Scientist: The target is a YlbF family regulator from Bacillaceae: MSENLFQAAYYFDKVFRESKEYKSLQRLCNELNTDPEAKQILNQMNHLNSQLQQKQMMGQEIRQQEVEALQNMEAVAQQNEKIKRMMEADHQVNMLLLELNKIISKPLEELYEQLVGNAGSRFR

The starting binder is a nanobody: QVQLVESGGGLVQPGGSLRLSCAASGFDFSYYYMNWVRQPPGKGLEWVSDISPSGGTATYVDSVEGRFTIIRDNDKKMVYLQMTSLKTEDTAVYYCAKDNGGFFFRPIDHEGQGTQVTVSS

Predicted structure:
Amino acid sequence: MSENLFQAAYYFDKVFRESKEYKSLQRLCNELNTDPEAKQILNQMNHLNSQLQQKQMMGQEIRQQEVEALQNMEAVAQQNEKIKRMMEADHQVNMLLLELNKIISKPLEELYEQLVGNAGSRFR
Amino acid sequence: QVQLVESGGGLVQPGGSLRLSCAASGFDFSYYYMNWVRQPPGKGLEWVSDISPSGGTATYVDSVEGRFTIIRDNDKKMVYLQMTSLKTEDTAVYYCAKDNGGFFFRPIDHEGQGTQVTVSS
Repeated sequence: MSENLFQAAYYFDKVFRESKEYKSLQRLCNELNTDPEAKQILNQMNHLNSQLQQKQMMGQEIRQQEVEALQNMEAVAQQNEKIKRMMEADHQVNMLLLELNKIISKPLEELYEQLVGNAGSRFR
Repeated sequence: QVQLVESGGGLVQPGGSLRLSCAASGFDFSYYYMNWVRQPPGKGLEWVSDISPSGGTATYVDSVEGRFTIIRDNDKKMVYLQMTSLKTEDTAVYYCAKDNGGFFFRPIDHEGQGTQVTVSS
């Protein structure tokens, strides 16, 4: 197991926690923890999300009624300013991680591009 | 089996317009954010845009904001990218992609074969 690779990973963790994207999300999460109305909405969102993810992991079909529930929760979340800001910050963190994952994954993608081409998901 | 099939790429002059399409199948399309990512020649993947499950929220990388519009049609299971004011730096293979679902932390897990966009005078 490469010691240098794990040292780089621990350094990445430190730098990531110091990023403006992470700090913005952290601040907004802290603000939400002190808002009971917003936290109730987040708990409902999380509950629905967990149920649907579990169904998808089991290969079960998402019913139309569940799709409508998802869309209704999206609308509710968009009307709460603190939740909307938190979701925007979460999105920025996701975008940062997508860019960083491209850097980490590129050597392996290049290797398999030479061998068999792009046969699967590029986003591991 | 998840399938994402892009189309609508081509050769266009700077300042031109193009609309990309993505046909989705094999998954509960209306549950997922849908994404466009691109790969410029000799470079890695660059995220371009996403759109929420309802189509009510769209976000863009800064370099395309104001010029590109992402749209989805959940009845037809289609995603579109309307591109205007195209620049040579927009030259890339464009991929349609889905994330793993939900509201929070949604890494991309599937993409299509891509469609080539070339912006050249």

Numbering each chain sequentially, where do they meet?

Colleague: On a mostly helical surface, mixing greasy target residues such as L52, M87 and M95 with polar ones such as E74, Q78 and H91. All structures and outcomes here are model predictions, and experiments might disagree.

Scientist: Which direction does affinity move with R106->M in the binder?

Colleague: Downward, in the prediction. R106 only grazes target D90, H91 and N94, yet methionine leaves no reliable pose. Losing a positive charge near D90 may matter. The starting design remains our template.

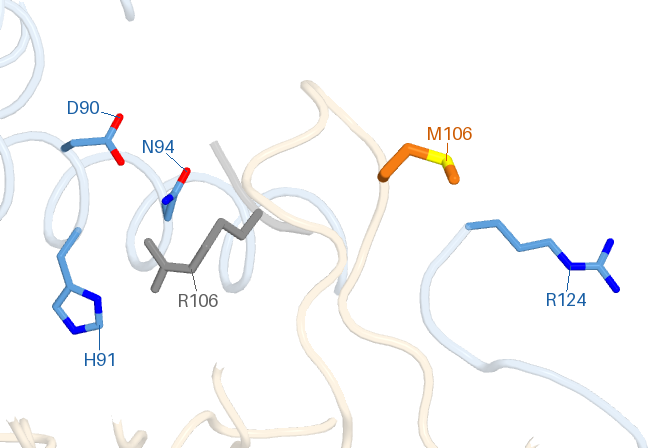
R106->M is shown by target D90, H91 and N94, with the old side chain gray, the new one orange and target residues blue. These views use one predicted model apiece and draw its polar contacts as dashes; the text counts only contacts that most of the models share.

Scientist: Which way does binding move with T57->L?

Colleague: Upward, as modelled, and this variant becomes the template. Threonine just brushes target E74 and Q78. In a shifted pose, leucine rests against both, plus A77 and M87, suggesting that a longer nonpolar side chain fills available space.

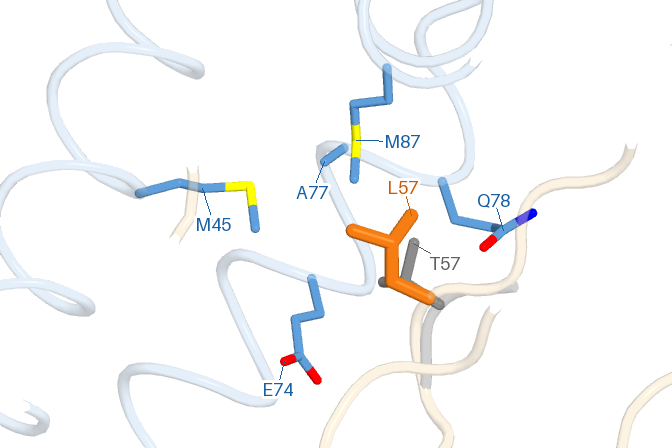
T57->L is shown with target M45, E74, A77, Q78 and M87.

Scientist: Does Y31->D + A58->T give the target a stronger partner than the template?

Colleague: No, a far weaker one is predicted. Binder Y31 lies against target L52, Q56 and I62, while A58's backbone hydrogen-bonds to target Q78. The variant has no dependable pose, and either substitution could be responsible.

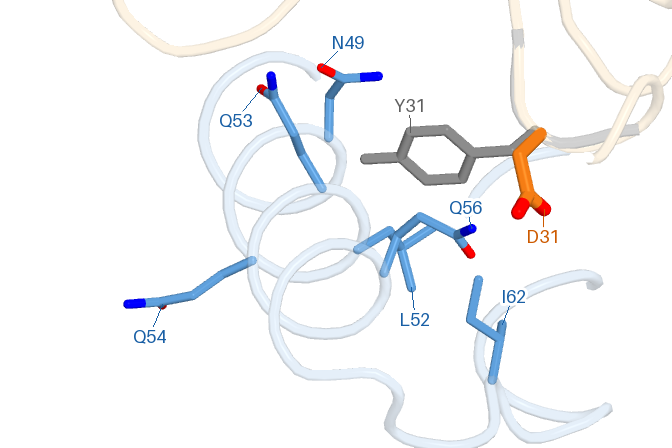
Y31->D, one of the pair, appears beside target L52, Q56 and I62.

Scientist: Is Y31->D alone deleterious to binding?

Colleague: Yes, severely so in the model, again without a trustworthy pose. A short, charged aspartate probably cannot replace a ring covering target L52 and I62, and would be costly to shield from water.

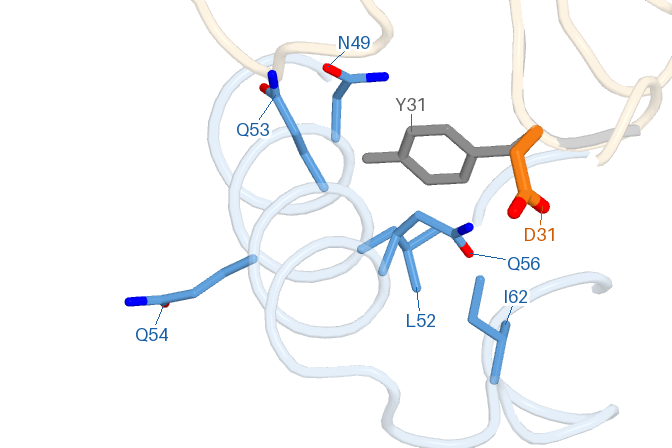
Y31->D alone appears beside target L52, Q56 and I62.

Scientist: Characterise the effect of D28->N + Y31->F.

Colleague: Neutral: predicted binding is about the same, so the template stays. Phenylalanine keeps tyrosine's contacts with target L52, Q56 and I62 and adds K55, suggesting that the ring matters more than the hydroxyl. Binder residue 28 gives up its hydrogen bond to target Q56.

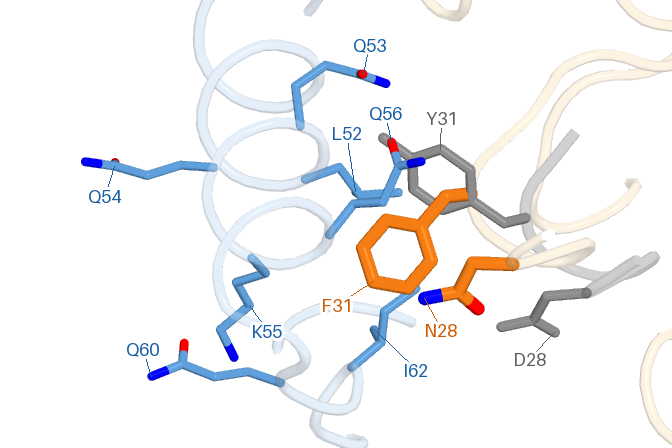
D28->N + Y31->F is drawn with target L52, K55, Q56 and I62.

Scientist: True or false: with L57->I + I108->L, the nanobody no longer binds as well as the template.

Colleague: True, it is expected to bind less well, and its placement becomes uncertain. Binder I108 only skims target M95, R122 and F123, whereas L57 nestles against target E74, A77, Q78 and M87. Isoleucine branches nearer the backbone and may fit there poorly, though neither substitution is isolated.

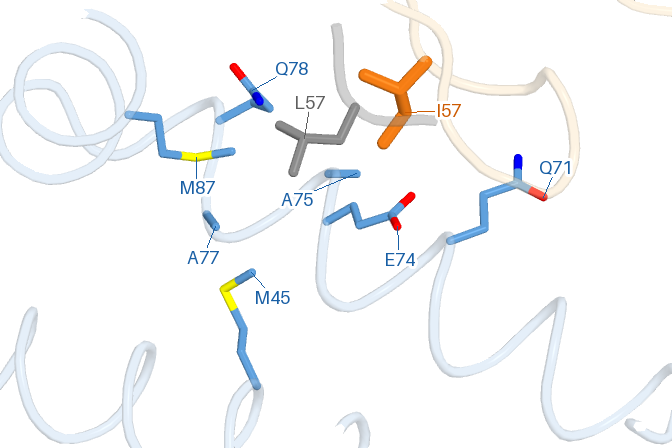
L57->I is drawn with target E74, A77, Q78 and M87.

Scientist: Where does affinity go with T59->R + R106->L?

Colleague: Sharply downward, by prediction, with no settled pose. In the template, T59 touches target M87 and R106 hydrogen-bonds to target H91. Arginine may crowd the first site, and leucine's side chain cannot hydrogen-bond at the second.

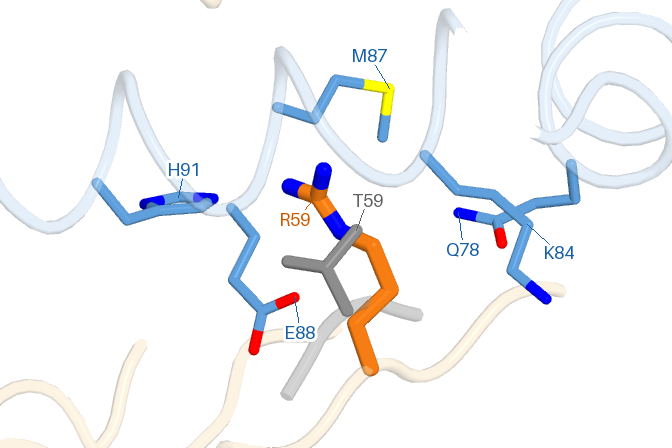
T59->R is shown near target K84, M87, E88 and H91.

Scientist: Which direction does binding move with S52->N?

Colleague: Nowhere much; computed binding stays flat, and the template keeps serine. Its hydrogen bond to target E74 disappears in the variant, but the pose shifts and binder Y33 bonds to E74 instead, perhaps compensating.

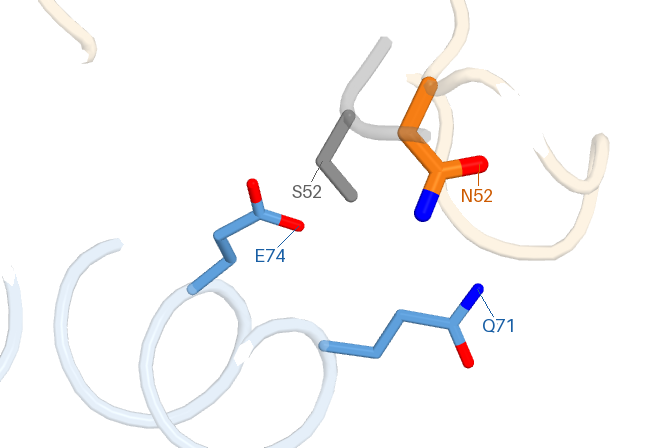
S52->N is shown near target Q71 and E74.

Scientist: Could you check whether A58->T alone makes a stronger partner?

Colleague: Yes, a far stronger one in the prediction, and it becomes the template. The backbone at 58 keeps its hydrogen bond to target Q78 and adds one to K84, while binder G56's backbone gains one to target E74. Threonine may act by favouring a suitable backbone shape. The earlier pair's loss therefore seems due to Y31->D.

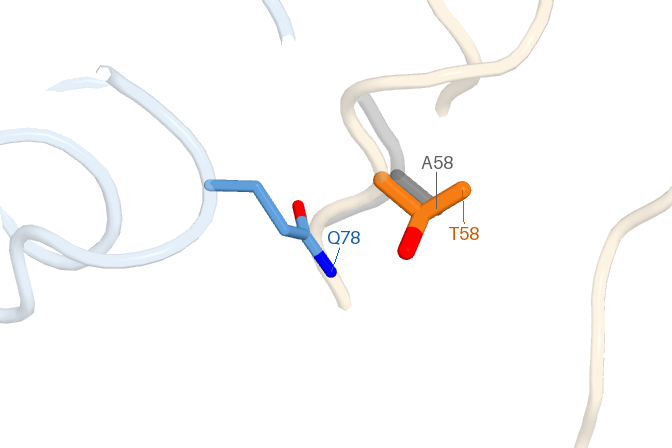
A58->T appears beside target Q78.

Scientist: Is Y33->I deleterious?

Colleague: Yes, predicted binding falls steeply, and no clear pose emerges. The tyrosine leans on target M87. Aromatic rings pair well with methionine, and isoleucine presumably lacks the reach or flat face.

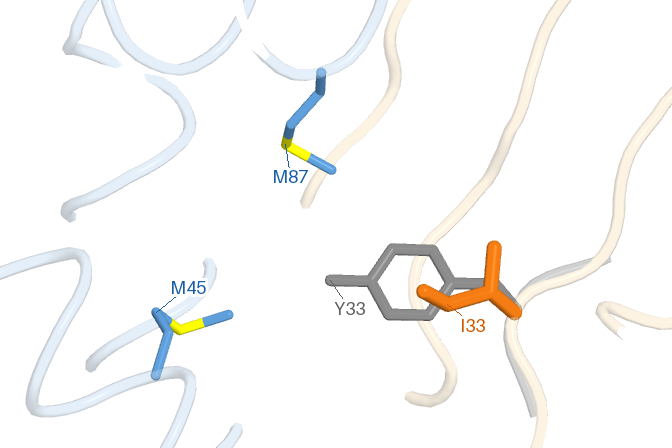
Y33->I appears beside target M45 and M87.

Scientist: Characterise the effect of T59->W + P107->N.

Colleague: Unfavourable: modelled binding suffers. Position 59 trades target K84 and M87 for H91, and 107 loses its faint touch on target N94. The pose shifts, separating binder Y31 from target I62 and binder Y33 from target M87. Tryptophan's bulk could be responsible, as could losing proline's rigidity.

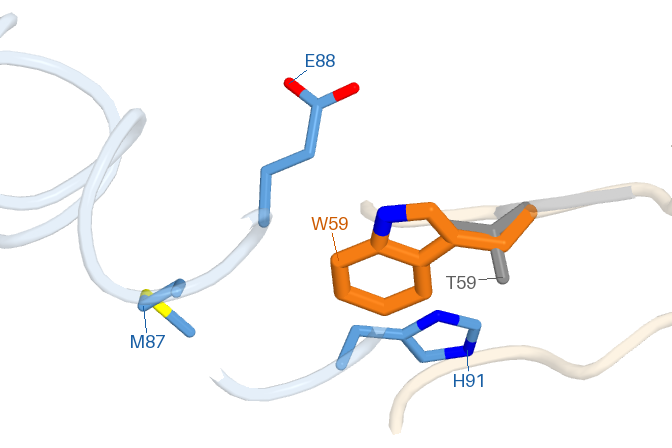
T59->W is drawn with target M87, E88 and H91.

Scientist: True or false: with S54->N, the nanobody binds less well.

Colleague: True, far less well, the model says. Serine hydrogen-bonds to target E74, whereas asparagine bonds to target Q71 in a shifted pose. Some contacts form elsewhere, but binder Y32 loses its bond to target Q56, and binder W47 leaves target E88. The longer side chain seems to pull the interface out of register.

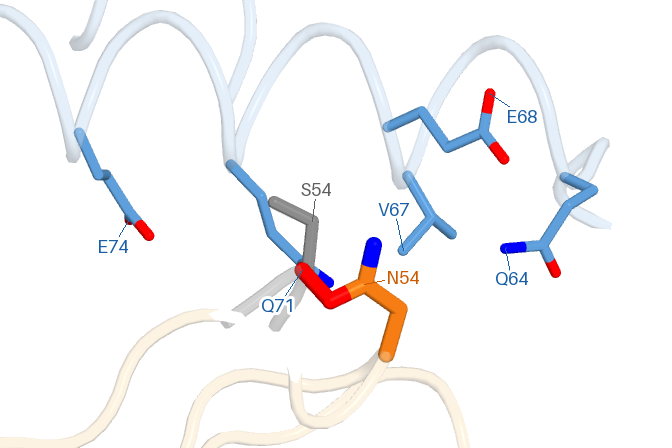
S54->N is drawn with target V67, Q71 and E74.

Scientist: Which direction does affinity move with D50->N + G56->A?

Colleague: Upward, as computed, and both enter the template. N50 still rests on target H91, without aspartate's hydrogen bond. A56 packs against target E74, replacing glycine's backbone bond. Binder L57 gains target K84, although binder Y33 loosens from target M87. Removing a charge or stiffening the loop might help, but their shares cannot be separated.

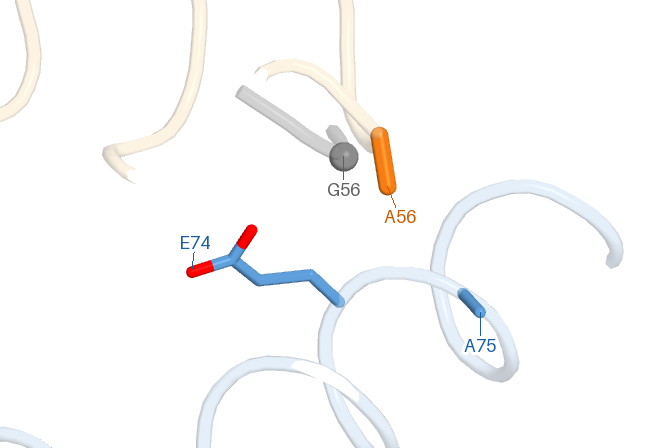
G56->A is shown with target E74 and A75.

Scientist: Which way does binding go with T59->H?

Colleague: Far downward in the prediction, leaving no convincing pose. Threonine now sits against target K84 and E88. Every variant with a larger residue here has fared worse, and this one isolates the position, suggesting limited room.

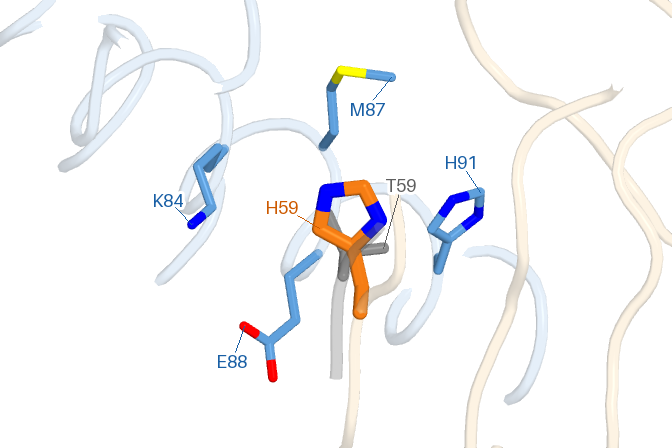
T59->H is shown with target K84, M87, E88 and H91.

Scientist: Does A56->Y give the target a stronger partner?

Colleague: No, a roughly equivalent one is predicted, so alanine stays. Tyrosine extends from target E74 to Q71 and A75, while binder F104 loses target M86. The position appears roomy, but the added contact brings no evident gain.

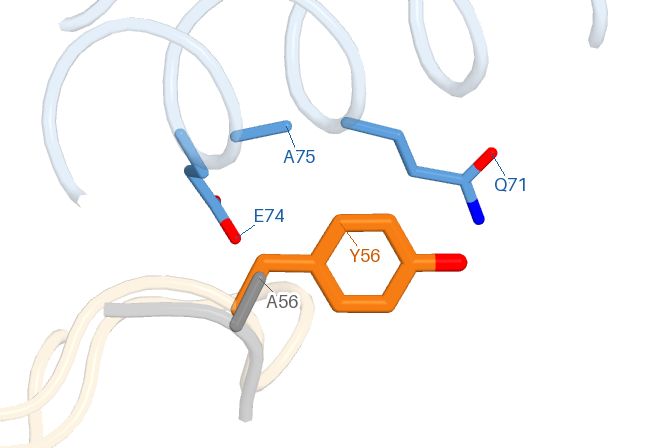
A56->Y appears beside target Q71, E74 and A75.

Scientist: Is A56->G + L57->F deleterious?

Colleague: Yes, according to the model. Phenylalanine keeps leucine's partners and reaches target M45 and I83. However, glycine swaps packing on target E74 for a backbone bond, and binder S54 loses its own backbone bond to that residue. The ring may displace the loop, or glycine may loosen it.

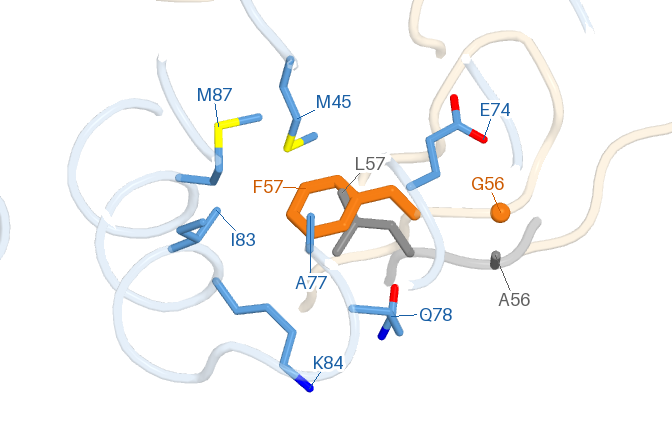
A56->G + L57->F appears with target M45, E74, I83 and M87.

Scientist: Characterise the effect of Y33->A.

Colleague: Strongly unfavourable for predicted binding. In this template, Y33 only brushes target M45, N49 and M87, and alanine makes no lasting contact. Such light contacts do not explain the size of the loss; perhaps the ring supports the binder's own loops.

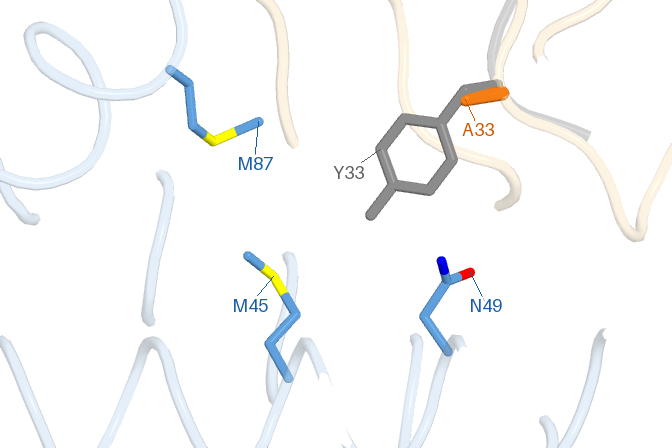
Y33->A is drawn with target M45, N49 and M87.

Scientist: True or false: with F105->T + P107->H, binding falls below the template's.

Colleague: False; it is predicted to bind about as well, and the template stays. F105's backbone bond to target D90 and P107's slight contact with target N94 both vanish. Binder V37 and L45 pick up target F123, possibly offsetting that.

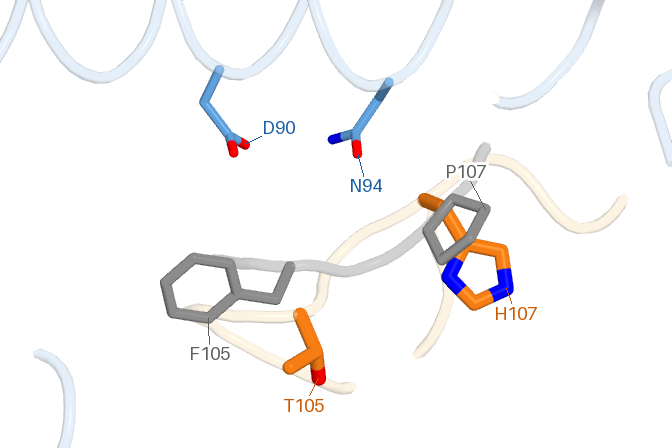
F105->T + P107->H is drawn with target D90 and N94.

Scientist: Which design comes out best overall?

Colleague: The one carrying D50->N + G56->A + T57->L + A58->T, predicted to bind far better than the start, with a confidently modelled interface: QVQLVESGGGLVQPGGSLRLSCAASGFDFSYYYMNWVRQPPGKGLEWVSNISPSGALTTYVDSVEGRFTIIRDNDKKMVYLQMTSLKTEDTAVYYCAKDNGGFFFRPIDHEGQGTQVTVSS

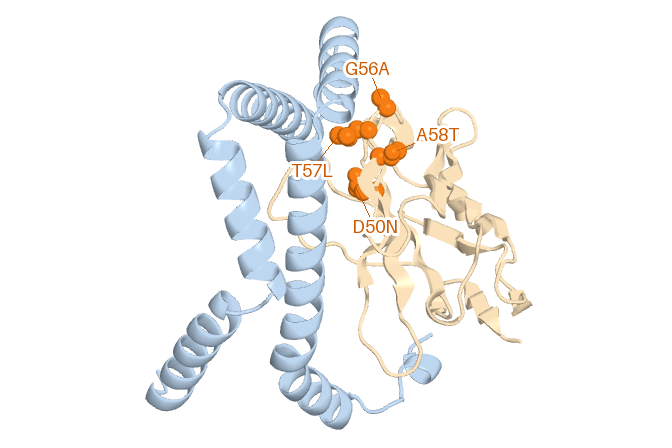
The final complex shows the target in pale blue and the binder in pale orange, with substituted side chains as orange spheres.

Scientist: What does this target want from a binder?

Colleague: The predictions favour leucine at binder position 57, against target A77, Q78 and M87, and threonine at 58, whose backbone bonds to target Q78 and K84. They also favour an aromatic ring at 31 over target L52 and I62, tyrosine at 33, serine at 54 bonding to target E74, and a compact threonine at 59. Binder N50 and A56 help as a pair, and R106 seems worth keeping.

Binder F103 and F104 cover the greasy patch around target L42 and M87, and binder W47 meets target H91 and M95, though no variant tests them. Positions 28, 52, 56, 105 and 107 tolerate some change. The predictions argue against aspartate at 31, removing the ring at 33, asparagine at 54 and bulk at 59.